A minibinder against a bacterial dUTP diphosphatase

The target is a dUTP diphosphatase from Roseobacteraceae, possibly one domain of it: MKSVDVKVTNPRLFELGGLPKRATDGSAGYDVAACIERQVMMFPGQTHTFELGFSVAIKDPRWGLFFLPRSGLGINAGIILSNSIGLIDSDYRGGLKLSLWNRNPAGNEPFTIGPGDRVGQMLFLPIGLPALNLVEEFEDETARGTGGLGSTGIGRLTV

The starting binder has 74 residues: MYIELDDGLYYIVYSYENEDGEEVTKSIPVDPNNPDLYDLLIEAYESLPEEVREQNRDFFKLLLDYAVRKQARQ

The two are predicted to dock like this:
Amino acid sequence: MKSVDVKVTNPRLFELGGLPKRATDGSAGYDVAACIERQVMMFPGQTHTFELGFSVAIKDPRWGLFFLPRSGLGINAGIILSNSIGLIDSDYRGGLKLSLWNRNPAGNEPFTIGPGDRVGQMLFLPIGLPALNLVEEFEDETARGTGGLGSTGIGRLTV
Amino acid sequence: MYIELDDGLYYIVYSYENEDGEEVTKSIPVDPNNPDLYDLLIEAYESLPEEVREQNRDFFKLLLDYAVRKQARQ
Repeated sequence: MKSVDVKVTNPRLFELGGLPKRATDGSAGYDVAACIERQVMMFPGQTHTFELGFSVAIKDPRWGLFFLPRSGLGINAGIILSNSIGLIDSDYRGGLKLSLWNRNPAGNEPFTIGPGDRVGQMLFLPIGLPALNLVEEFEDETARGTGGLGSTGIGRLTV
Repeated sequence: MYIELDDGLYYIVYSYENEDGEEVTKSIPVDPNNPDLYDLLIEAYESLPEEVREQNRDFFKLLLDYAVRKQARQ
């Protein structure tokens, strides 16, 4: 994917830093900011949905747009995405939004998000769309077999 | 329901559906530094339409608890 069309849904975006940017040439994601007029207080346990001020036209069903938490905000302030990861389908044209959850316990101070604060990040990923073929049994055997959760990594103890 | 901050005030923002099926958003300003903050929050809660009160009871418990803690710290 060389480019994606972006439409501004709230002109306030231009006052709040403009279109999402990658922080460095090595960044995997684009920072997204709260496109709001006033500061919003988030009390412990509260969720709030923030407009981002734009929409996208992906147009190719082999690509998806994903929203991820901003690590500093999650780790240090306890503000995370309400749905863990946002997935935006290639045919969605609506204004983009990010729902945040204050996961801090009751009794902690509320957290304030202001206009233009970076509230998350986004990235575009290619996605697989295989047909799902129902079978009763698998025909192959692997070293992992039905073993999950580290079954192949613990057999090295010698004494 | 949520709180906006502007010019030193809390704005209790709420929404409801009017008779035409449209979403209406309103706000109630409250001074967070008023020594009677707890009573102001109770008055704000009682001023809401019944449906809005029922839908946001848990949020108002959070606000009232916050007001109590804020007053205890003085």

The site on the target combines strand residues Gln39, Val40, Met41, Gln46 and His48 with loop residues Arg38, Phe43, Pro44, Ala106, Gly107, Glu109 and Pro110. The binder's first strand pairs with the target's backbone at Gln39 and Met41, while its second helix lies across the target's Phe43 and reaches Glu109. Every structure and outcome here is a computed view of the interface, with no laboratory measurement behind it. Each step replaces binder residues in the running best, which begins as the starting design.

We begin with glutamine in place of Glu4 and threonine in place of Phe59. Glu4 packs and forms a salt bridge with the target's Arg38, and Phe59 rests on the target's Phe43 and Gln46. Predicted binding after this pair is greatly reduced. The variant cannot be placed reliably on the target. Losing either the charge or the broad nonpolar surface could be responsible.

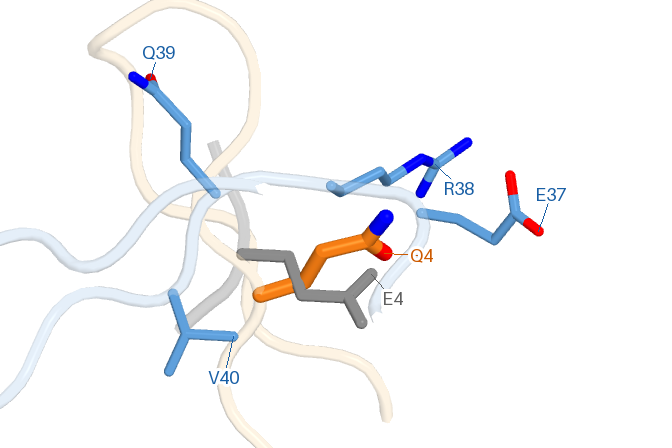
Glutamine in place of Glu4, overlaid on the earlier pose near target Arg38 and Gln39, with the old side chain gray, the new one orange and target residues blue. Each close-up shows one of several predicted models, with close polar atoms joined by dashes; only those that persist from model to model count as bonds in the text.

Next comes threonine in place of Glu4, the partner of the target's Arg38, on its own. If we introduce it, we expect much looser binding. Thr4 hydrogen-bonds to the backbone of the target's Gln39, but the salt bridge goes and the pose shifts. The binder's Met1 and Leu5 lose their backbone hydrogen bonds, which suggests that the glutamate helps hold the whole strand in position.

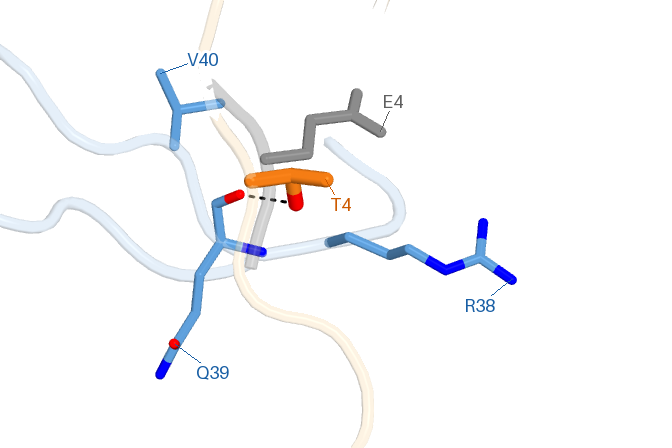
Threonine in place of Glu4, beside target Arg38, Gln39 and Val40.

Now take aspartate in place of Asn34, a loop residue with no lasting hold on the target. The model estimates that binding hardly changes. Asp34 also stays clear of the target, so its charge presumably has little to act on.

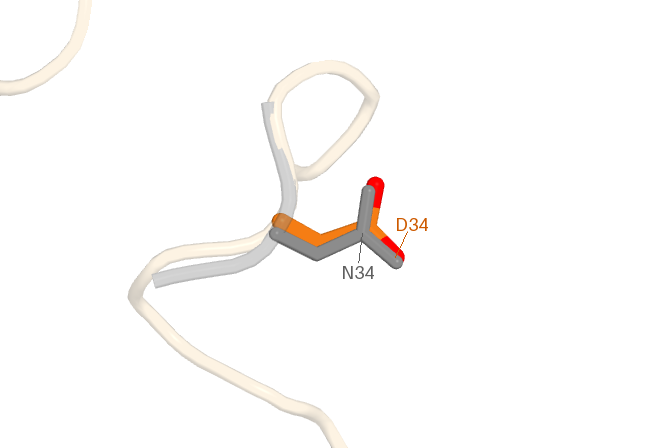
Aspartate in place of Asn34, with no target residue near enough to draw.

The next step combines threonine in place of Glu4 with lysine in place of Leu62. The glutamate pairs with the target's Arg38, while the leucine only grazes the target's Pro44. In the prediction, this seems to hurt binding badly. No dependable pose emerges. Thr4 is already costly alone, so we learn little about the lysine.

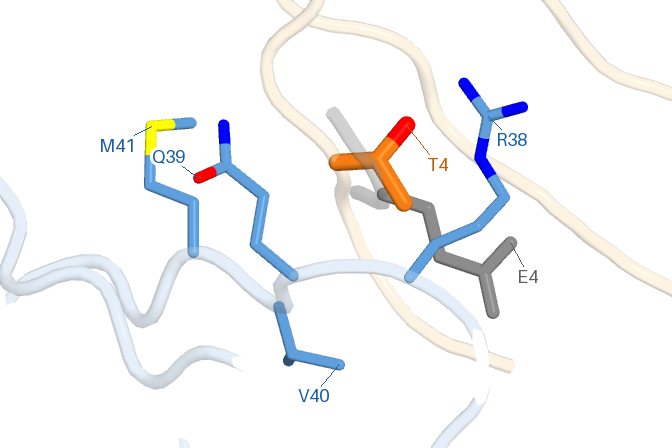
Threonine in place of Glu4, near target Arg38, Gln39, Val40 and Met41.

Along the helix, consider tyrosine in place of Arg69, which lies against the target's Gly107. Predicted binding after this replacement is sharply reduced. Tyr69 still touches Gly107 and hydrogen-bonds to its backbone, and the binder's Tyr66 gains a hydrogen bond to the target's Glu109. However, the binder's Met1 and Leu5 lose contacts. Perhaps a rigid, neutral ring suits this spot near Glu109 less well than a flexible, positive chain.

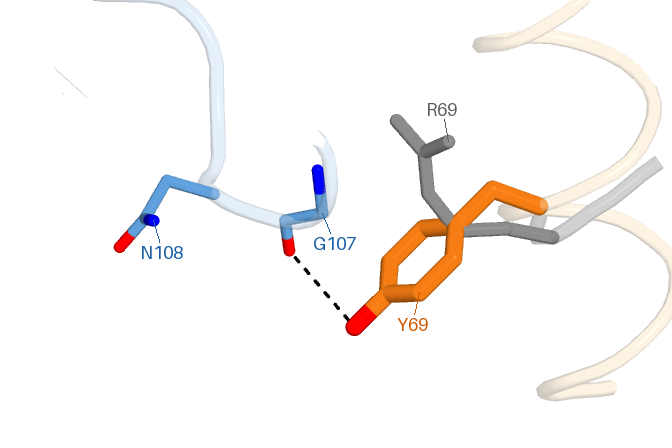
Tyrosine in place of Arg69, beside target Gly107 and Asn108.

We turn to valine in place of Tyr2 and isoleucine in place of Leu63. Tyr2 covers the target's Val40 and His48, and Leu63 meets the target's Phe43. With both introduced, we expect roughly steady binding. Each new side chain keeps the same partners, and the binder's Tyr11 now reaches the target's Arg38. Nonpolar contact seems sufficient at both positions.

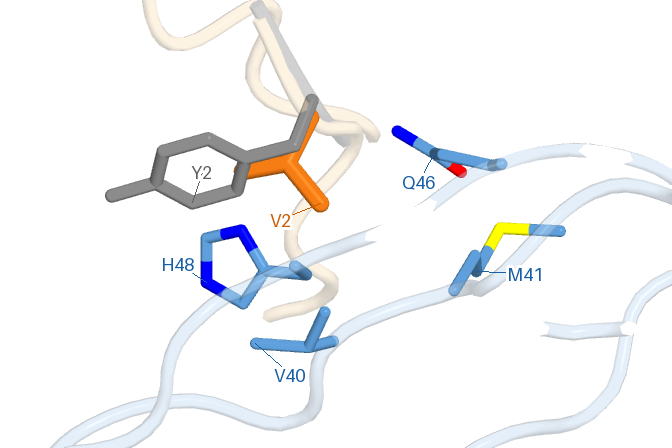
Valine in place of Tyr2, near target Val40 and His48.

What about phenylalanine in place of Tyr66, whose ring sits against the target's Phe43 and Pro110? The model estimates essentially no change in binding. Phe66 keeps both contacts, so the ring appears to do the work and the hydroxyl looks dispensable.

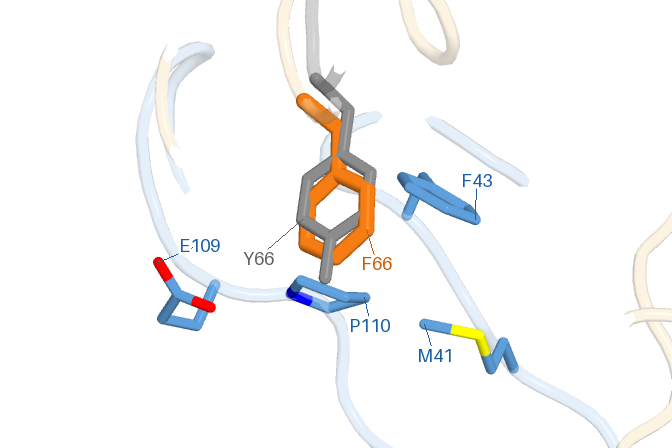
Phenylalanine in place of Tyr66, among target Met41, Phe43, Glu109 and Pro110.

Now we try isoleucine in place of Glu4 and arginine in place of Tyr66. The old residues engage the target at Arg38 and at Phe43 and Pro110, respectively. This looks very harmful to predicted binding. Ile4 touches Arg38 but cannot pair with its charge. Arg66 keeps Pro110 and forms a salt bridge with the target's Glu109, yet leaves Phe43, and the binder's Arg69 slips off the target's Gly107. The new salt bridge apparently cannot cover these combined losses.

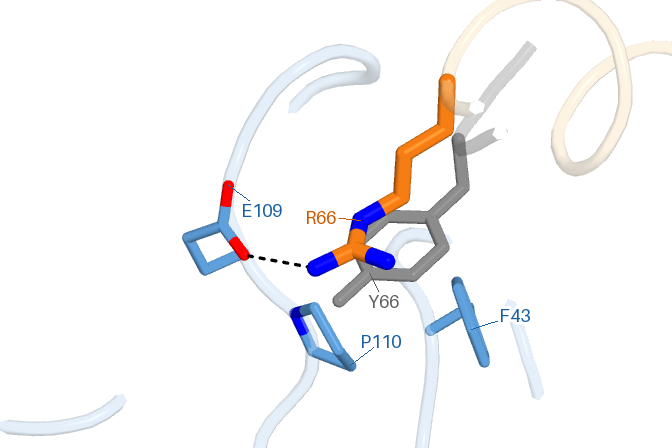
Arginine in place of Tyr66, near target Phe43, Glu109 and Pro110.

Next is lysine in place of Arg69, the neighbor of the target's Gly107. Predicted binding is about unchanged. Lys69 hydrogen-bonds to the Gly107 backbone and forms a salt bridge with the target's Glu109. Set beside the tyrosine result, this suggests that a long, positive side chain belongs here.

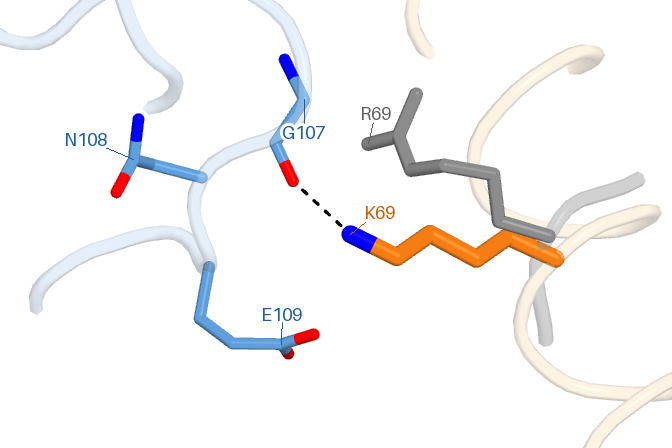
Lysine in place of Arg69, beside target Gly107, Asn108 and Glu109.

Back on the strand, we have aspartate in place of Glu4 and methionine in place of Leu5. Glu4 pairs with the target's Arg38, and Leu5 bonds backbone to backbone with the target's Gln39 while packing against Gln39 and Met41. If we introduce both, we expect far looser binding. Asp4 keeps the salt bridge, both new residues hydrogen-bond to Gln39, and Met5 still meets Met41. Elsewhere the binder's Tyr10 and Leu62 gain contacts, while its Met1, Asp6 and Phe59 lose some. The shorter acid may pull the strand out of position, though the methionine could equally be responsible.

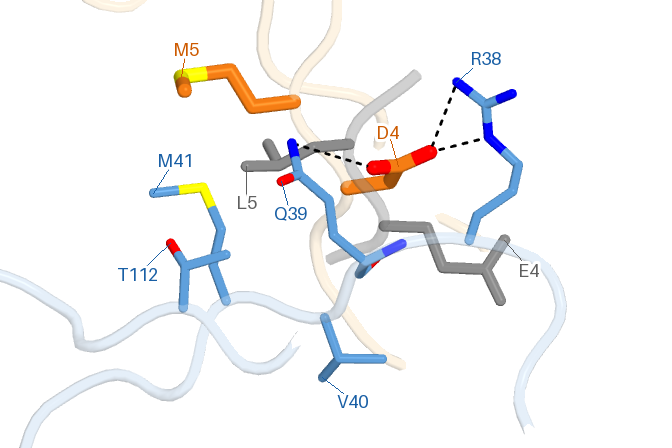
Aspartate in place of Glu4 and methionine in place of Leu5, near target Arg38, Gln39 and Met41.

Then come glutamine in place of Leu5 and glutamate in place of Asp6. Leu5 lies along the target's Gln39 and Met41, and Asp6 forms a salt bridge with the target's Arg38. The model estimates that binding stays about level. Gln5 preserves the backbone pairing and packing and adds hydrogen bonds to the target's Gln39 and Thr112, while Glu6 keeps the salt bridge. The added bonds may merely repay the cost of taking polar groups out of water.

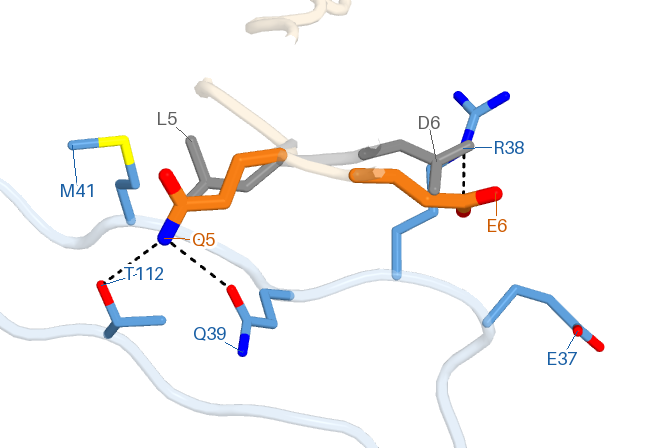
Glutamine in place of Leu5 and glutamate in place of Asp6, near target Arg38, Gln39, Met41 and Thr112.

Consider glutamate in place of Leu63, which rests on the target's Phe43. This seems to hurt predicted binding severely. Glu63 still touches the ring, and the binder's Tyr11 picks up the target's Arg38, so the contacts alone do not explain the drop. A likely cause is a negative charge pressed against a nonpolar surface with no partner to offset it.

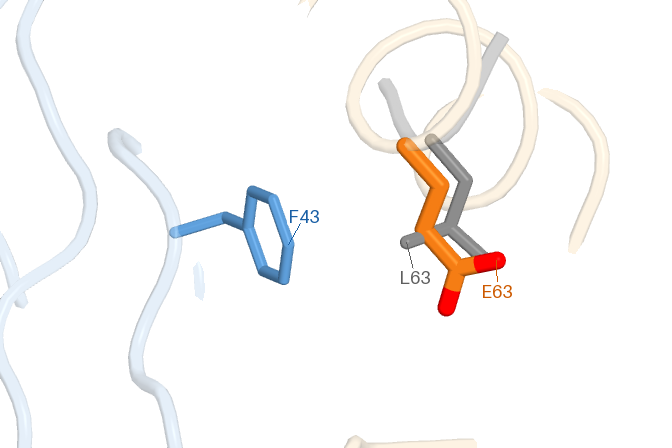
Glutamate in place of Leu63, against target Phe43.

The following step puts glutamate in place of Asp6, which pairs with the target's Arg38, and alanine in place of Tyr66, which covers the target's Phe43 and Pro110. Predicted binding is reduced. Glu6 holds the salt bridge, but Ala66 only brushes Phe43 and gives up Pro110. Since Glu6 appeared earlier in a neutral pair, the missing ring is the likelier cause, though it is not tested alone.

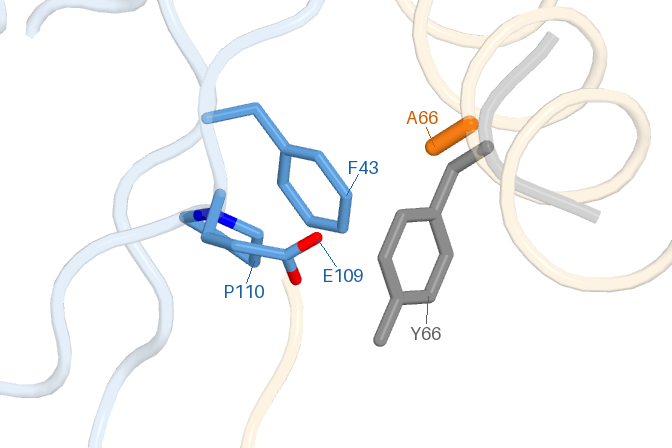
Alanine in place of Tyr66, near target Phe43, Glu109 and Pro110.

Now take isoleucine in place of Tyr10 and isoleucine in place of Leu63, residues that touch the target's Met41 and Phe43, respectively. With these, we expect binding to hold about steady. Ile10 makes no lasting contact, Ile63 only skims Phe43, and the binder's Met1 loses its hydrogen bond. The binder's Leu62 moves onto Phe43, which may make up some of the difference.

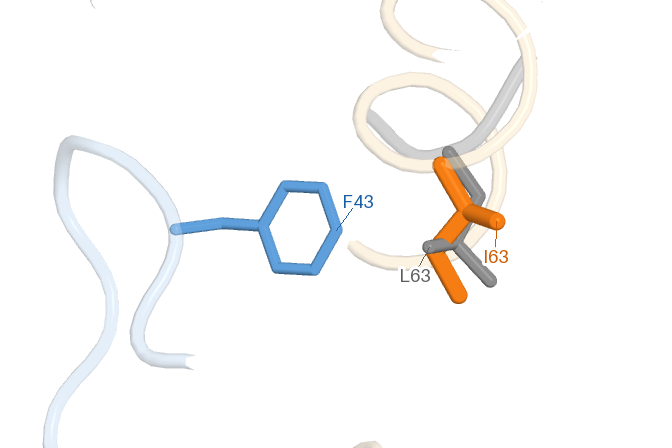
Isoleucine in place of Leu63, beside target Phe43.

Next we try glutamine in place of Leu62, which makes only glancing contact with the target's Pro44. The model estimates that this boosts binding, and the variant becomes the running best. Gln62 packs against Pro44 and hydrogen-bonds to its backbone. The binder's Tyr11 also gains the target's Arg38, while its Ile3 loses the target's Phe43. The amide probably helps by satisfying a backbone carbonyl that leucine cannot bond to.

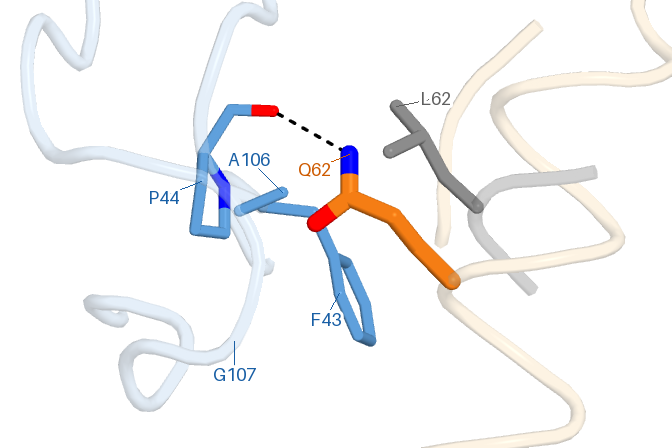
Glutamine in place of Leu62, near target Phe43, Pro44, Ala106 and Gly107.

With Gln62 carried forward, we add valine in place of Ile3 and leucine in place of Phe59. Ile3 pairs with the backbone of the target's Met41 and packs against it, and Phe59 meets the target's Phe43 and Gln46. The pair seems to help predicted binding, and both join the running best. Val3 keeps the hold on Met41 and also reaches Phe43, while Leu59 keeps both partners. The binder's Tyr66 gains the target's Glu109, although Met1 and Leu5 give up contacts. Smaller nonpolar side chains may settle more snugly around Phe43, but neither can be credited separately.

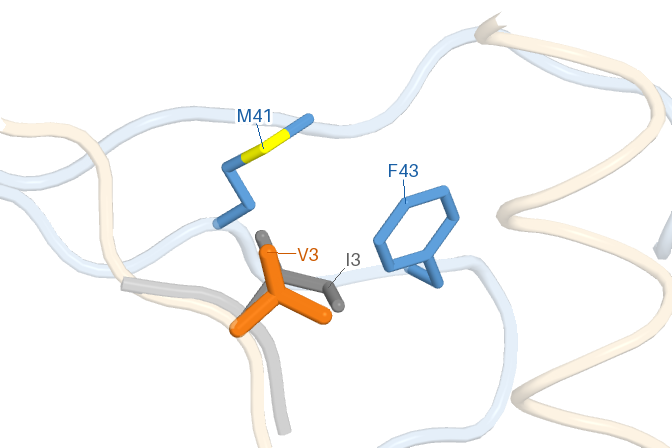
Valine in place of Ile3, beside target Met41 and Phe43.

On that design, consider glutamate in place of Arg73, which forms a salt bridge with the target's Glu109. Predicted binding is about unchanged, and the running best keeps its arginine. Glu73 has no steady partner on the target, but the binder's Lys70 takes over the salt bridge. A nearby positive residue seems able to stand in.

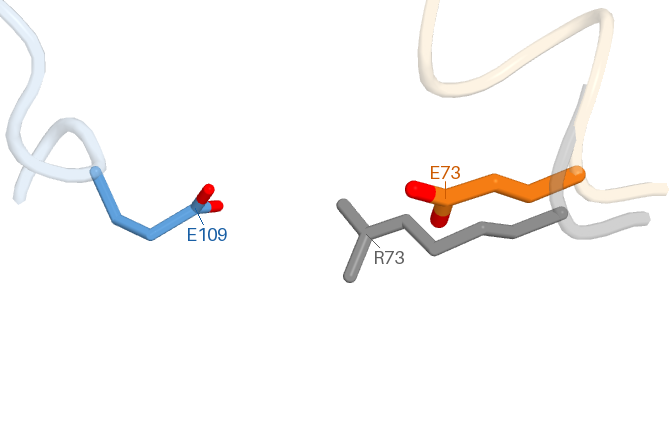
Glutamate in place of Arg73, near target Glu109.

Then we have isoleucine in place of Glu4 and tryptophan in place of Tyr66. Glu4 still pairs with the target's Arg38, and Tyr66 now touches the target's Met41, Phe43, Glu109 and Pro110. If we introduce both, we expect much looser binding. Ile4 packs along the target's Arg38, Gln39 and Val40 without a salt bridge, and Trp66 retains only Phe43. The binder's Met1 regains its hydrogen bond, but its Tyr2 and Tyr11 lose contacts. The larger ring may fit poorly, although losing Glu4 could be enough to explain the result.

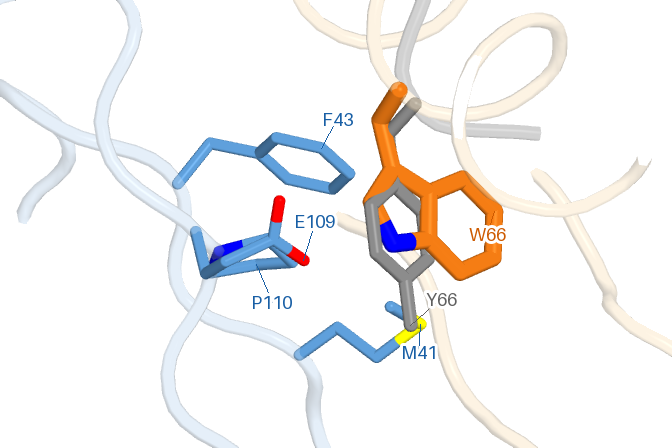
Tryptophan in place of Tyr66, among target Met41, Phe43, Glu109 and Pro110.

Now consider phenylalanine in place of Tyr10 and tyrosine in place of Leu63, which lie against the target's Met41 and Phe43, respectively. The model estimates that this diminishes binding. Both new residues keep those partners, so the contacts offer no clear explanation. Position 10 accepted isoleucine in an earlier pair, which tentatively points to the bulk or polarity of Tyr63.

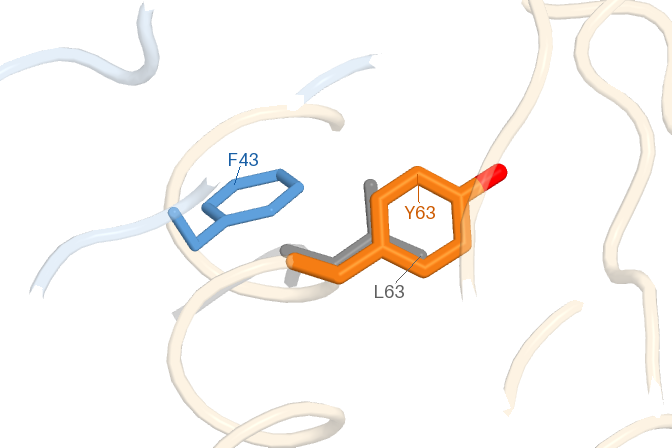
Tyrosine in place of Leu63, against target Phe43.

The best design overall carries Val3, Leu59 and Gln62. It is predicted to bind far better than the start, with a confidently modelled interface. Its sequence is: MYVELDDGLYYIVYSYENEDGEEVTKSIPVDPNNPDLYDLLIEAYESLPEEVREQNRDLFKQLLDYAVRKQARQ

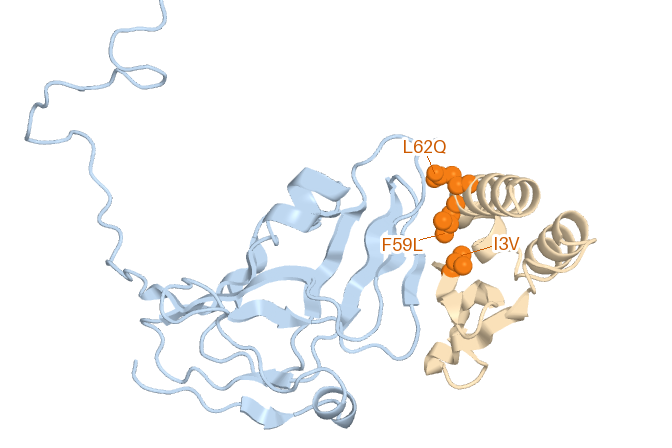
The final complex, with the target pale blue, the binder pale orange and side chains that differ from the start as orange spheres.

So what does this target want? The predictions favor a binder strand that pairs through positions 3 and 5 with the target's Met41 and Gln39, and that offers acidic side chains at 4 and 6 to the target's Arg38. Glutamate is the choice at 4, since every variant without it fares far worse, even one with aspartate. Positions 2, 5 and 10 look more forgiving.

Around the target's Phe43, the predictions favor modest nonpolar side chains: valine at binder position 3 together with leucine at 59, and leucine or isoleucine at 63. They also favor tyrosine or phenylalanine at 66, glutamine at 62 to reach the backbone of the target's Pro44, and arginine or lysine at 69 near the target's Glu109. They argue against an acid at 63 or tyrosine at 69 and, less firmly, against tyrosine at 63 or giving up the six-membered ring of tyrosine or phenylalanine at 66.